The target was a DUF6894 domain-containing protein from an unclassified Mesorhizobium, possibly one domain of the full protein: MPRYFFDFHNDGEESTDDEGSEWESQQDAIDEAVRALVEITRELLPGTQQKELALRVFDDARGPVATATIRFEVTT

The starting binder was an antibody Fv, made of heavy-chain and light-chain variable domains: VH: EVQLQQSGAELVRPGALVKLSCKASGFSNNLYQEHWVKQRPEQGLEWIGWISLYSGRIIYDPRFRGKASITADTSSNTAYLQLSSLTSEDAAVYYCATRGLISGRSAIYWGQGTTLTVSA VL: DIQMTQSPSSLFASLGGKVTITCKASQDISDYLAWFQHKPGKGPRLLIHYASTLKPGIPSRFSGSGSGRDYSFSISNLEPEDIATYYCLQYDSRWTFGGGTKLEIK

Backbone model:
């Protein structure tokens, strides 16, 4: 199965995925990025007025595939 | 591959305090949770709680509040379980386990366990 | 808390045979279910995660299936090293475990 890499961004702070994981398709990897991003968001909230989180998906040649992004803001 | 190494067996007296450790190796980043689990033969497996190595957030099962204190040293990828006011009910094997935050809920890795004996 | 009901609590089977173990969750856990093997004196060994994903290095005679609340785990072509206790774990929320299934083989 093809291998995909998921770099995590938290308000500009980056954590690089050096290991990756295997997925049957590009769409499966994108769907996983969305699922993972939702779970990470649950861990980090509440407790902030603004947050931007992203998972950038790359193929095994480090070619960009997609970016999943959650932007959260409390406006008063 | 991720490996978890737990501290050695402990023999303690009732009323004492003990601190168990779990050192993770093989992670390339700190995007994971470290969980503690208690096993007694008749009681099955009981989840104690977790700490995020990324955010420092800690969650306990309500049954272990006041008994357990979970901490971590993110610079060494080591998590700790402190148990206070020990009784015979605390005698068990304690496991650490990790759950990744990314990549399809990557594999759950387990430590070898630490046996805690409480004797008069 | 999500309750996990694991069945059966014990099994007796023959070498080369097949066994099936089930876990039922008290609510939908969205495939966040793991199966692991535990032998006395050793740490638990993950076999399957995300309901059906076989951990790399685990023999393909181990399998998992199911969705929602109902999950199954099977071992085919049973070998002597399969004597162990098997557990399910839901990790959709605060972890909860099945009661375990003790497998005996002759």
């Amino acid at each position: 199965m093809p291998r995909y890499f998921f770099d995590f961004h938290n308000d500009g702070e980056e954590s690089t995925d050096d290991e990756g994981s295997e997925w049957e398709s590009q769409q499966d990897a994108i769907d996983e990025a969305v699922r993972a991003l939702v779970e990470i968001t649950r861990e980090l909230l509440p407790g902030t007025q603004q947050k931007e989180l992203a998972l950038r998906v790359f193929d095994d040649a480090r070619g960009p595939v997609a970016t999943a992004t959650i932007r959260f803001e409390v406006t008063t | 591959e991720v490996q978890l190494q737990q501290s050695g067996a402990e023999l303690v007296r009732p009323g004492a305090l003990v601190k168990l450790s779990c050192k993770a190796s093989g992670f390339s980043n700190n995007l994971y949770q470290e969980h503690w689990v208690k096993q007694r033969p008749e009681q099955g497996l009981e989840w104690i709680g977790w700490i995020s190595l990324y955010s420092g957030r800690i969650i306990y099962d309500p049954r272990f509040r006041g008994k357990a204190s979970i901490t971590a040293d993110t610079s060494s990828n080591t998590a700790y379980l402190q148990l206070s006011s020990l009784t015979s009910e605390d005698a068990a094997v304690y496991y650490c386990a990790t759950r990744g935050l990314i990549s399809g809920r990557s594999a759950i890795y387990w430590g070898q366990g630490t046996t805690l004996t409480v004797s008069a | 808390d999500i309750q996990m009901t694991q069945s059966p609590s014990s099994l007796f089977a023959s070498l080369g045979g097949k066994v099936t173990i089930t876990c039922k969750a008290s609510q939908d856990i969205s495939d966040y279910l793991a199966w692991f093997q535990h032998k006395p004196g050793k740490g638990p060994r993950l076999l399957i995660h995300y309901a059906s994903t076989l951990k790399p290095g685990i023999p393909s005679r181990f399998s998992g299936s199911g969705s929602g609340r109902d999950y199954s785990f099977s071992i085919s072509n049973l070998e002597p090293e399969d004597i162990a206790t098997y557990y399910c774990l839901q990790y959709d929320s605060r972890w909860t475990f099945g009661g375990g299934t003790k497998l005996e083989i002759k």

The site spanned a target helix bearing E32, R35, A36, E39, I40, E43 and L44, neighbouring strands bearing F6, F8, N10 and S15, and an acidic loop around D17 to E22. The heavy-chain loops covered most of it, while light-chain Y32 and Y50 met target R35. Residues are numbered sequentially along each chain, not by an antibody scheme.

All structures and binding outcomes here were computed, and none was measured in an assay. Each round was compared with the baseline, the best design up to that point, beginning with the starting binder.

Round 1 made the light-chain change Y91F in CDR-L3, where the tyrosine had no lasting contact with the target. With Y91F, predicted binding came out stronger than for the baseline, and the change was carried forward. The phenylalanine made no steady contact either, but the backbone of heavy-chain S103 gained a hydrogen bond to target E32. Removing the hydroxyl may have helped indirectly, by altering how the binder's loops settled together.

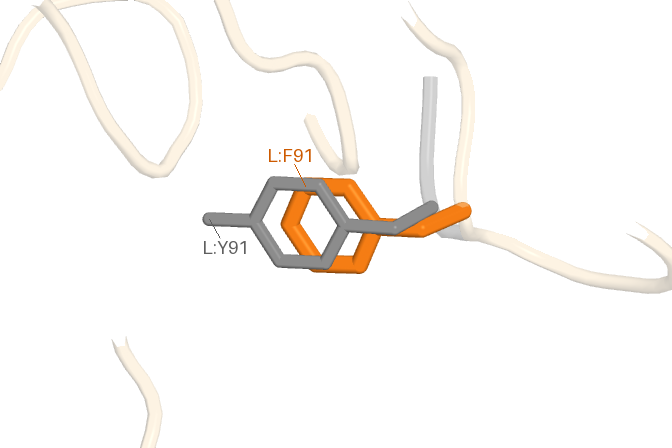
Light-chain Y91F, with the old side chain gray and the new one orange; target residues, blue in these close-ups, are too distant to be drawn here. Here and below, any dashes link polar atoms that lie close in one sampled model; the text follows the consensus of the predictions, so the two can differ.

Round 2 combined heavy-chain R57K and A107D. R57 had hydrogen-bonded to the backbone of target E43, while A107 had no steady contact. As a result of the pair, predicted affinity held, and the baseline stayed. K57 kept the backbone bond and also lay against E43, while D107 remained uninvolved. Lysine could apparently stand in for arginine as a donor here.

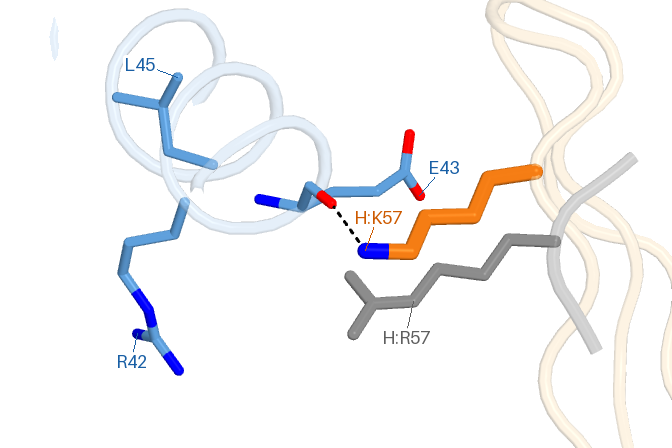
Heavy-chain R57K with target R42, E43 and L45.

Round 3 paired heavy-chain L31Y and R105G. L31 had rested on target F8, and R105 had formed a salt bridge with target E19. Modelled binding went down, and neither change was kept. Y31 still met F8, but G105 lost touch with the target and the pose shifted. Heavy-chain I102 moved from target F6 to F8, and S103 lost its bond to target E32. The added bulk, the missing charge or both could have been responsible.

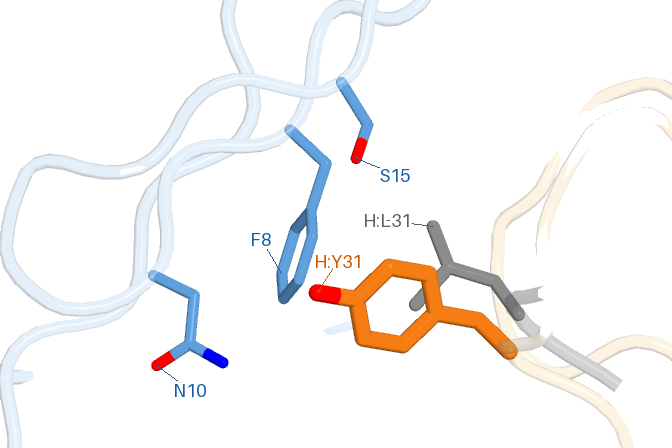
Heavy-chain L31Y with target F8, N10 and S15.

Round 4 tested heavy-chain N29F in CDR-H1, where the asparagine only grazed target S15 and T16. The variant kept its predicted affinity and did not replace the baseline. The new ring lay against target F8, S15, T16 and D17, and heavy-chain L31 reached target I40. The broader contact may have brought no benefit because much of it placed a nonpolar ring against polar residues.

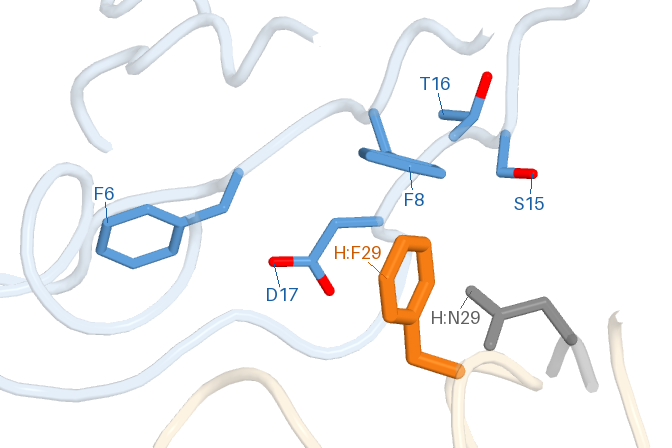
Heavy-chain N29F with target F6, F8, S15, T16 and D17.

Round 5 made heavy-chain I102F in CDR-H3, where the isoleucine sat against target F6. With I102F, computed binding came out weaker than for the baseline, and the change was dropped. The phenylalanine retained the F6 contact and added target A36. A flat, rigid ring probably fitted this space between strand and helix less well than the compact, branched isoleucine.

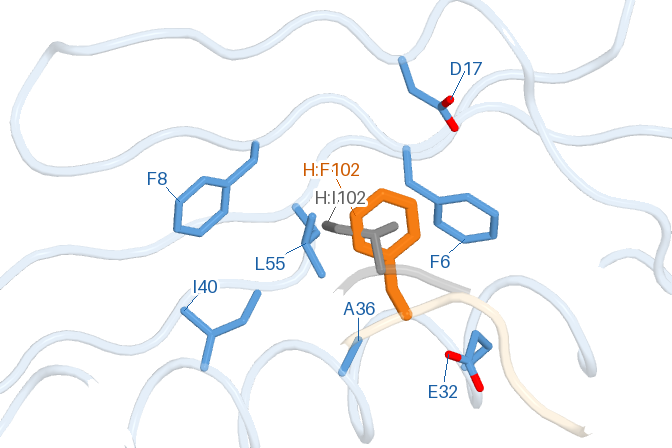
Heavy-chain I102F with target F6, F8, D17, E32, A36, I40 and L55.

Round 6 introduced heavy-chain S55N in CDR-H2, where the serine brushed target E43 and L44. As a result, predicted affinity decreased, and serine was retained. The asparagine only skimmed L44. Such faint contacts explain little, though the larger amide may have been awkward to accommodate beside the helix.

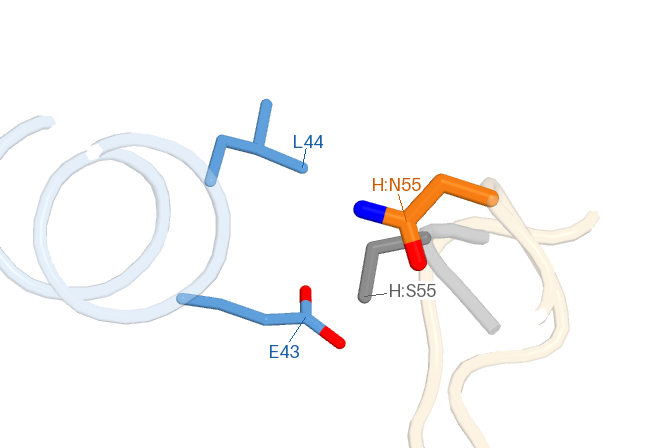
Heavy-chain S55N with target E43 and L44.

Round 7 tried heavy-chain L53M, at a CDR-H2 position with no steady target contact. Modelled binding stayed put, as did the baseline. Methionine also stayed clear of the target, although heavy-chain R57 gained a hydrogen bond to the backbone of target R42. Exchanging similar hydrophobic side chains away from the contact surface seemed to matter little.

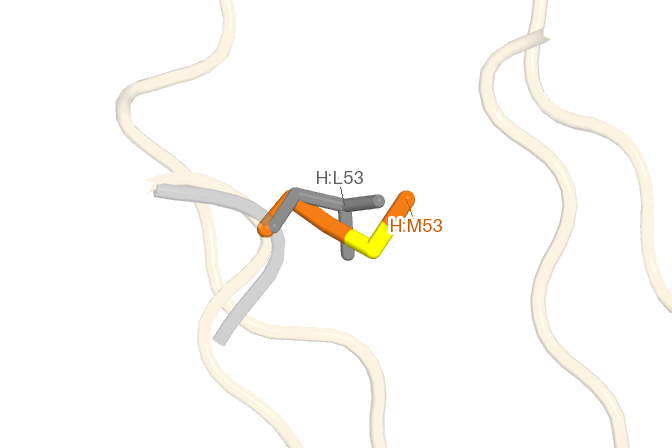
Heavy-chain L53M, with no target residue near enough to be drawn.

Round 8 made heavy-chain L101K in CDR-H3, where the leucine leaned on target I40. The variant lost predicted affinity and was set aside. Lysine still touched I40 but formed no salt bridge, despite the nearby target E39 and E43. It had likely brought a charge into a hydrophobic contact without a partner to compensate.

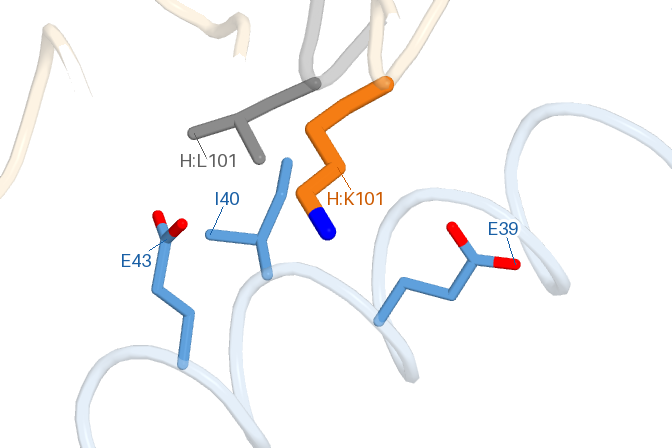
Heavy-chain L101K with target E39, I40 and E43.

Round 9 tested heavy-chain Q33R in CDR-H1, where the glutamine hydrogen-bonded to target E43. With Q33R, predicted binding came out far stronger than for the baseline, and this design, still carrying light-chain Y91F, took its place. The arginine formed salt bridges with target E39 and E43. Heavy-chain R57 also bonded to the backbone of target R42, and light-chain Y32 settled against target R35. E39 and E43 lie a helical turn apart on the same face, so a long side chain with a broad, positive tip was probably well suited to engaging both.

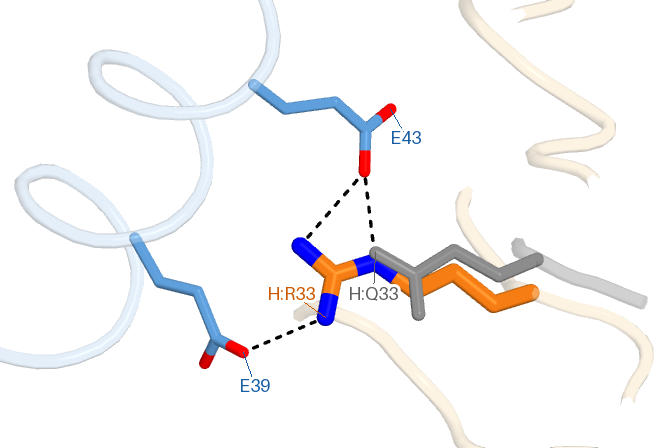
Heavy-chain Q33R with target E39 and E43.

Round 10 introduced heavy-chain S103Y in CDR-H3, where the serine's backbone hydrogen-bonded to target E32. As a result, computed affinity decreased, and the change was not adopted. The tyrosine bonded to target D17 instead, and the link to E32 disappeared. Reaching toward the acidic loop may have cost this position a more useful hold on the helix.

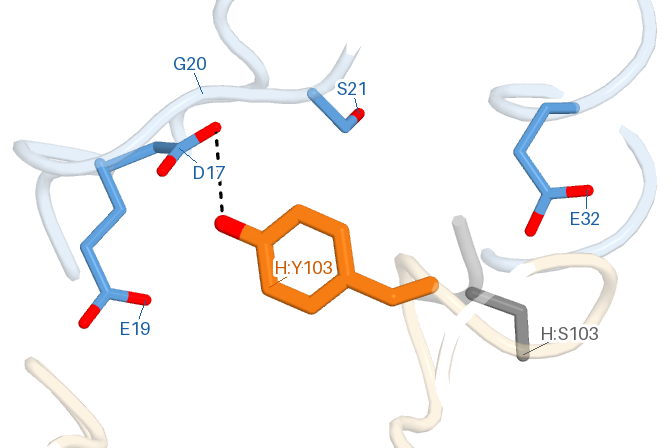
Heavy-chain S103Y with target D17, E19, G20, S21 and E32.

Round 11 made heavy-chain F27P in CDR-H1, where the phenylalanine had only a glancing contact with target E19. Predicted binding went down, and the baseline stood. Proline made no steady contact. So faint a contact hardly accounts for the loss, but an aromatic residue here often supports CDR-H1 from within, and proline may have disturbed the loop's shape.

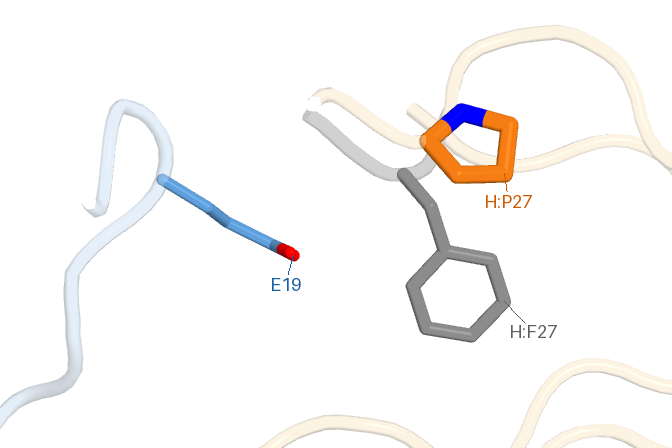
Heavy-chain F27P with target E19.

Round 12 combined heavy-chain S28R and S52R. S28 had lain against target D18 and E19 and bonded to the D18 backbone, while S52 had hydrogen-bonded to target E43. The variant kept its predicted affinity, and the baseline was unchanged. R28 formed a salt bridge with D18 but gave up the backbone bond. R52 paired with target E39 and E43 and lay against I40, while heavy-chain R57 lost its bond to target R42. Gains and losses may have cancelled, but the contribution of each arginine could not be separated.

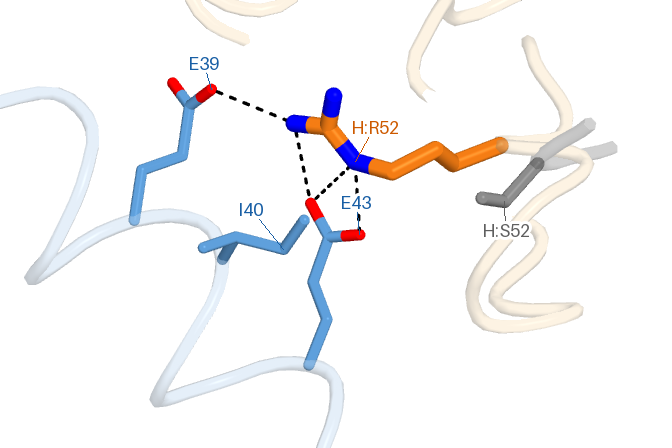
Heavy-chain S52R with target E39, I40 and E43.

Round 13 tested heavy-chain L31Y alone, replacing a leucine that now touched target F8 and S15. With L31Y, modelled binding came out far weaker than for the baseline, and leucine stayed. The tyrosine contacted target F8 and I40 and hydrogen-bonded to N10, but the pose shifted. Heavy-chain Y54 came off F8, and heavy-chain N29 and R57 lost their bonds to the backbone of target T16 and R42, respectively. The pose had also moved in round 3, suggesting that tyrosine was too bulky to fit without displacing its neighbours.

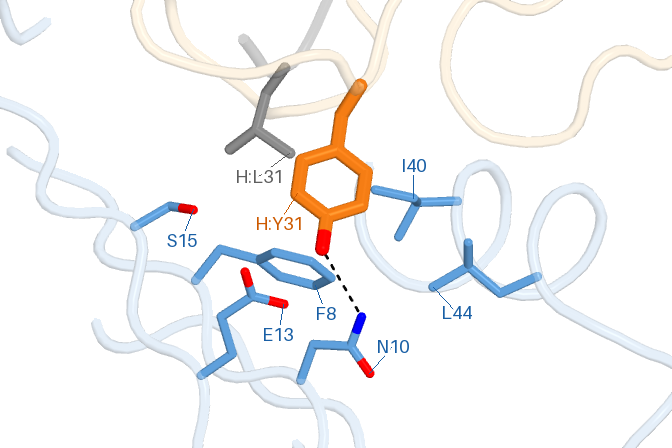
Heavy-chain L31Y with target F8, N10, E13, S15, I40 and L44.

Round 14 made light-chain Y32F in CDR-L1, where the tyrosine lay against target R35. As a result, predicted affinity decreased, and the change was discarded. Phenylalanine preserved that contact, though heavy-chain R105 lost touch with target M1. The contacts offer no clear explanation, but the hydroxyl, which had bonded to R35 in the starting model, may have made tyrosine the better partner for an arginine.

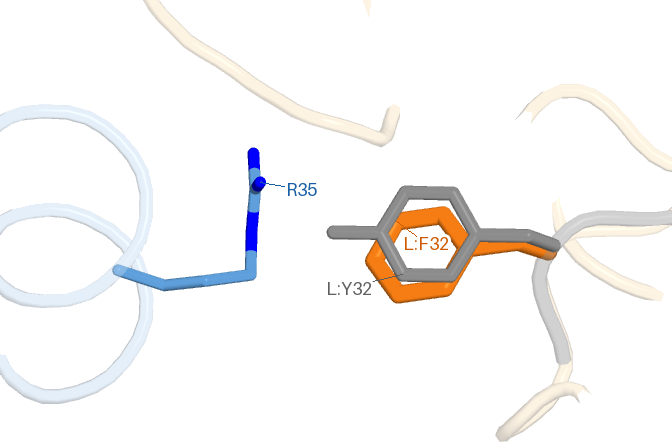
Light-chain Y32F with target R35, the old binder laid onto the new pose.

Round 15 paired heavy-chain F27N and G104Q. F27 had grazed target E19, and G104 had been in faint contact with target S21 and W23. Computed binding went down sharply, and neither change was kept. N27 made no steady contact, while Q104 pressed against target W23 and E32 and bonded to E32 through its backbone. Heavy-chain S103 lost its own bond to E32, heavy-chain R105 moved toward target E22 and W23, and light-chain Y32 left target R35. Either the missing ring at 27 or the new bulk at 104 could have done the damage.

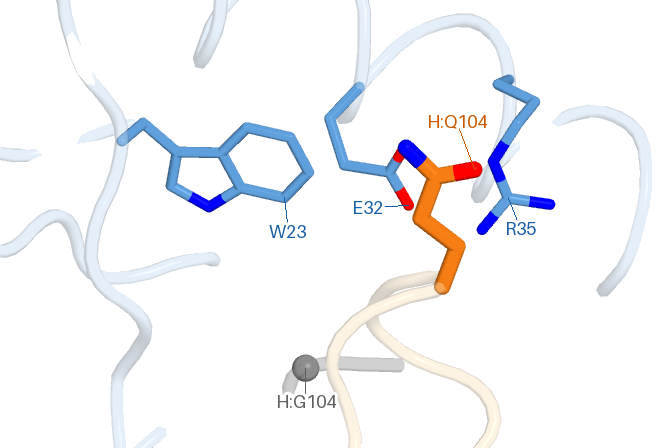
Heavy-chain G104Q with target W23, E32 and R35, the old binder laid onto the new pose.

Round 16 tried heavy-chain F27G alone, removing the ring that brushed target E19. The variant lost a great deal of predicted affinity and was dropped. Glycine made no steady contact, and heavy-chain N29 lost its bond to the backbone of target T16, although heavy-chain I102 gained contact with target I40. Every variant lacking F27 had fared worse, consistent with the ring holding CDR-H1 in shape.

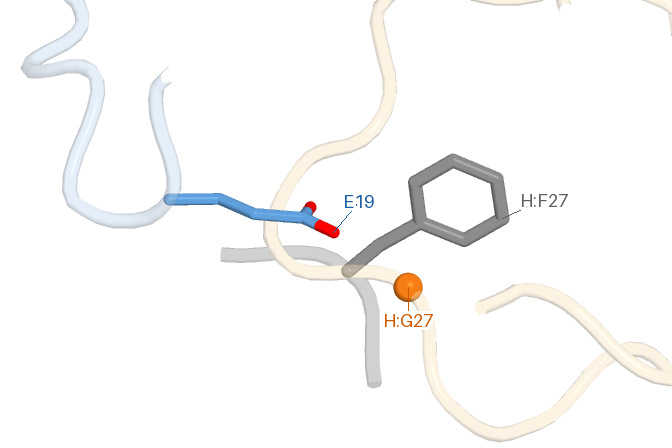
Heavy-chain F27G with target E19.

Round 17 combined heavy-chain S52R and S103Y. S52 had hydrogen-bonded to target E43, and the S103 backbone to target E32. With the pair, predicted binding came out stronger than for the baseline, and both changes were kept. R52 again formed salt bridges with target E39 and E43 and lay against I40. Unlike in round 10, Y103 preserved the backbone bond to E32 and rested on target R35. Heavy-chain S28 added bonds to target T16 and E19, and heavy-chain L101 reached target A36, while heavy-chain R57 released target R42. Since S103Y alone had been unfavorable, R52 may have seated the binder so that the tyrosine could lie along the helix. S52R was never tested alone, so whether the tyrosine added anything remained open.

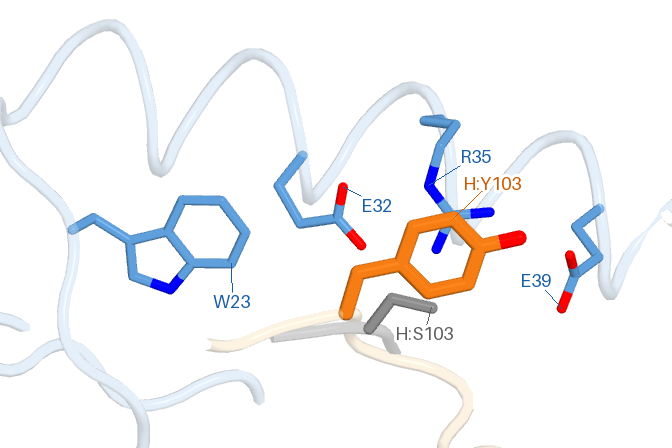
Heavy-chain S103Y with target W23, E32, R35 and E39.

This was the best design overall, carrying light-chain Y91F and heavy-chain Q33R, S52R and S103Y. It had a confidently modelled interface and was predicted to bind far more strongly than the starting binder: VH: EVQLQQSGAELVRPGALVKLSCKASGFSNNLYREHWVKQRPEQGLEWIGWIRLYSGRIIYDPRFRGKASITADTSSNTAYLQLSSLTSEDAAVYYCATRGLIYGRSAIYWGQGTTLTVSA VL: DIQMTQSPSSLFASLGGKVTITCKASQDISDYLAWFQHKPGKGPRLLIHYASTLKPGIPSRFSGSGSGRDYSFSISNLEPEDIATYYCLQFDSRWTFGGGTKLEIK

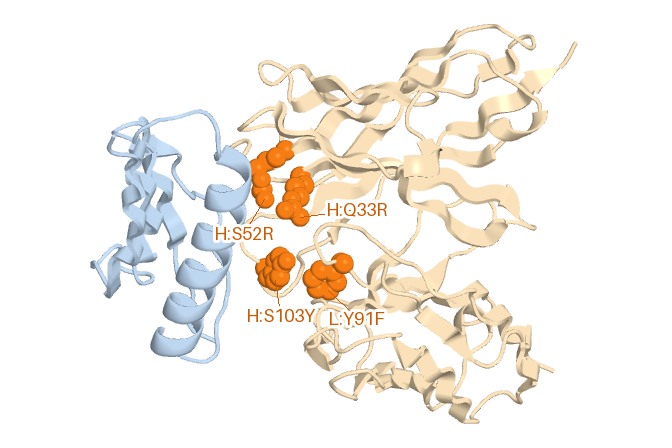
The whole final complex, with the target pale blue, the binder pale orange and side chains that differ from the start shown as orange spheres.

Above all, the predictions favored positive charge placed to meet target E39 and E43. Arginine at heavy-chain 33 gave the clearest gain, and in the final model heavy-chain R52 and R99 joined it at this acidic patch. The adjoining hydrophobic surface of target F6, F8, A36 and I40 was best served by aliphatic side chains at heavy-chain L31, L101 and I102, with heavy-chain Y54 covering target F8 and L44 and bonding to N10.

Further along the helix, the favored design offered target E32 a backbone hydrogen bond from heavy-chain 103 and flanked target R35 with light-chain Y32 and heavy-chain Y103, the latter favored only alongside R52. Heavy-chain S28, N29 and R105 supplied polar partners for the acidic loop. With little or no target contact of their own, phenylalanines were preferred at heavy-chain 27 and light-chain 91.

The predictions argued against aromatic bulk at heavy-chain 31 or 102, lysine at 101, asparagine at 55, removal of the ring at 27, and loss of the light-chain Y32 hydroxyl. Extra contacts alone were a poor guide, and the favored side chains were those that matched the local chemistry without disturbing the fit around them.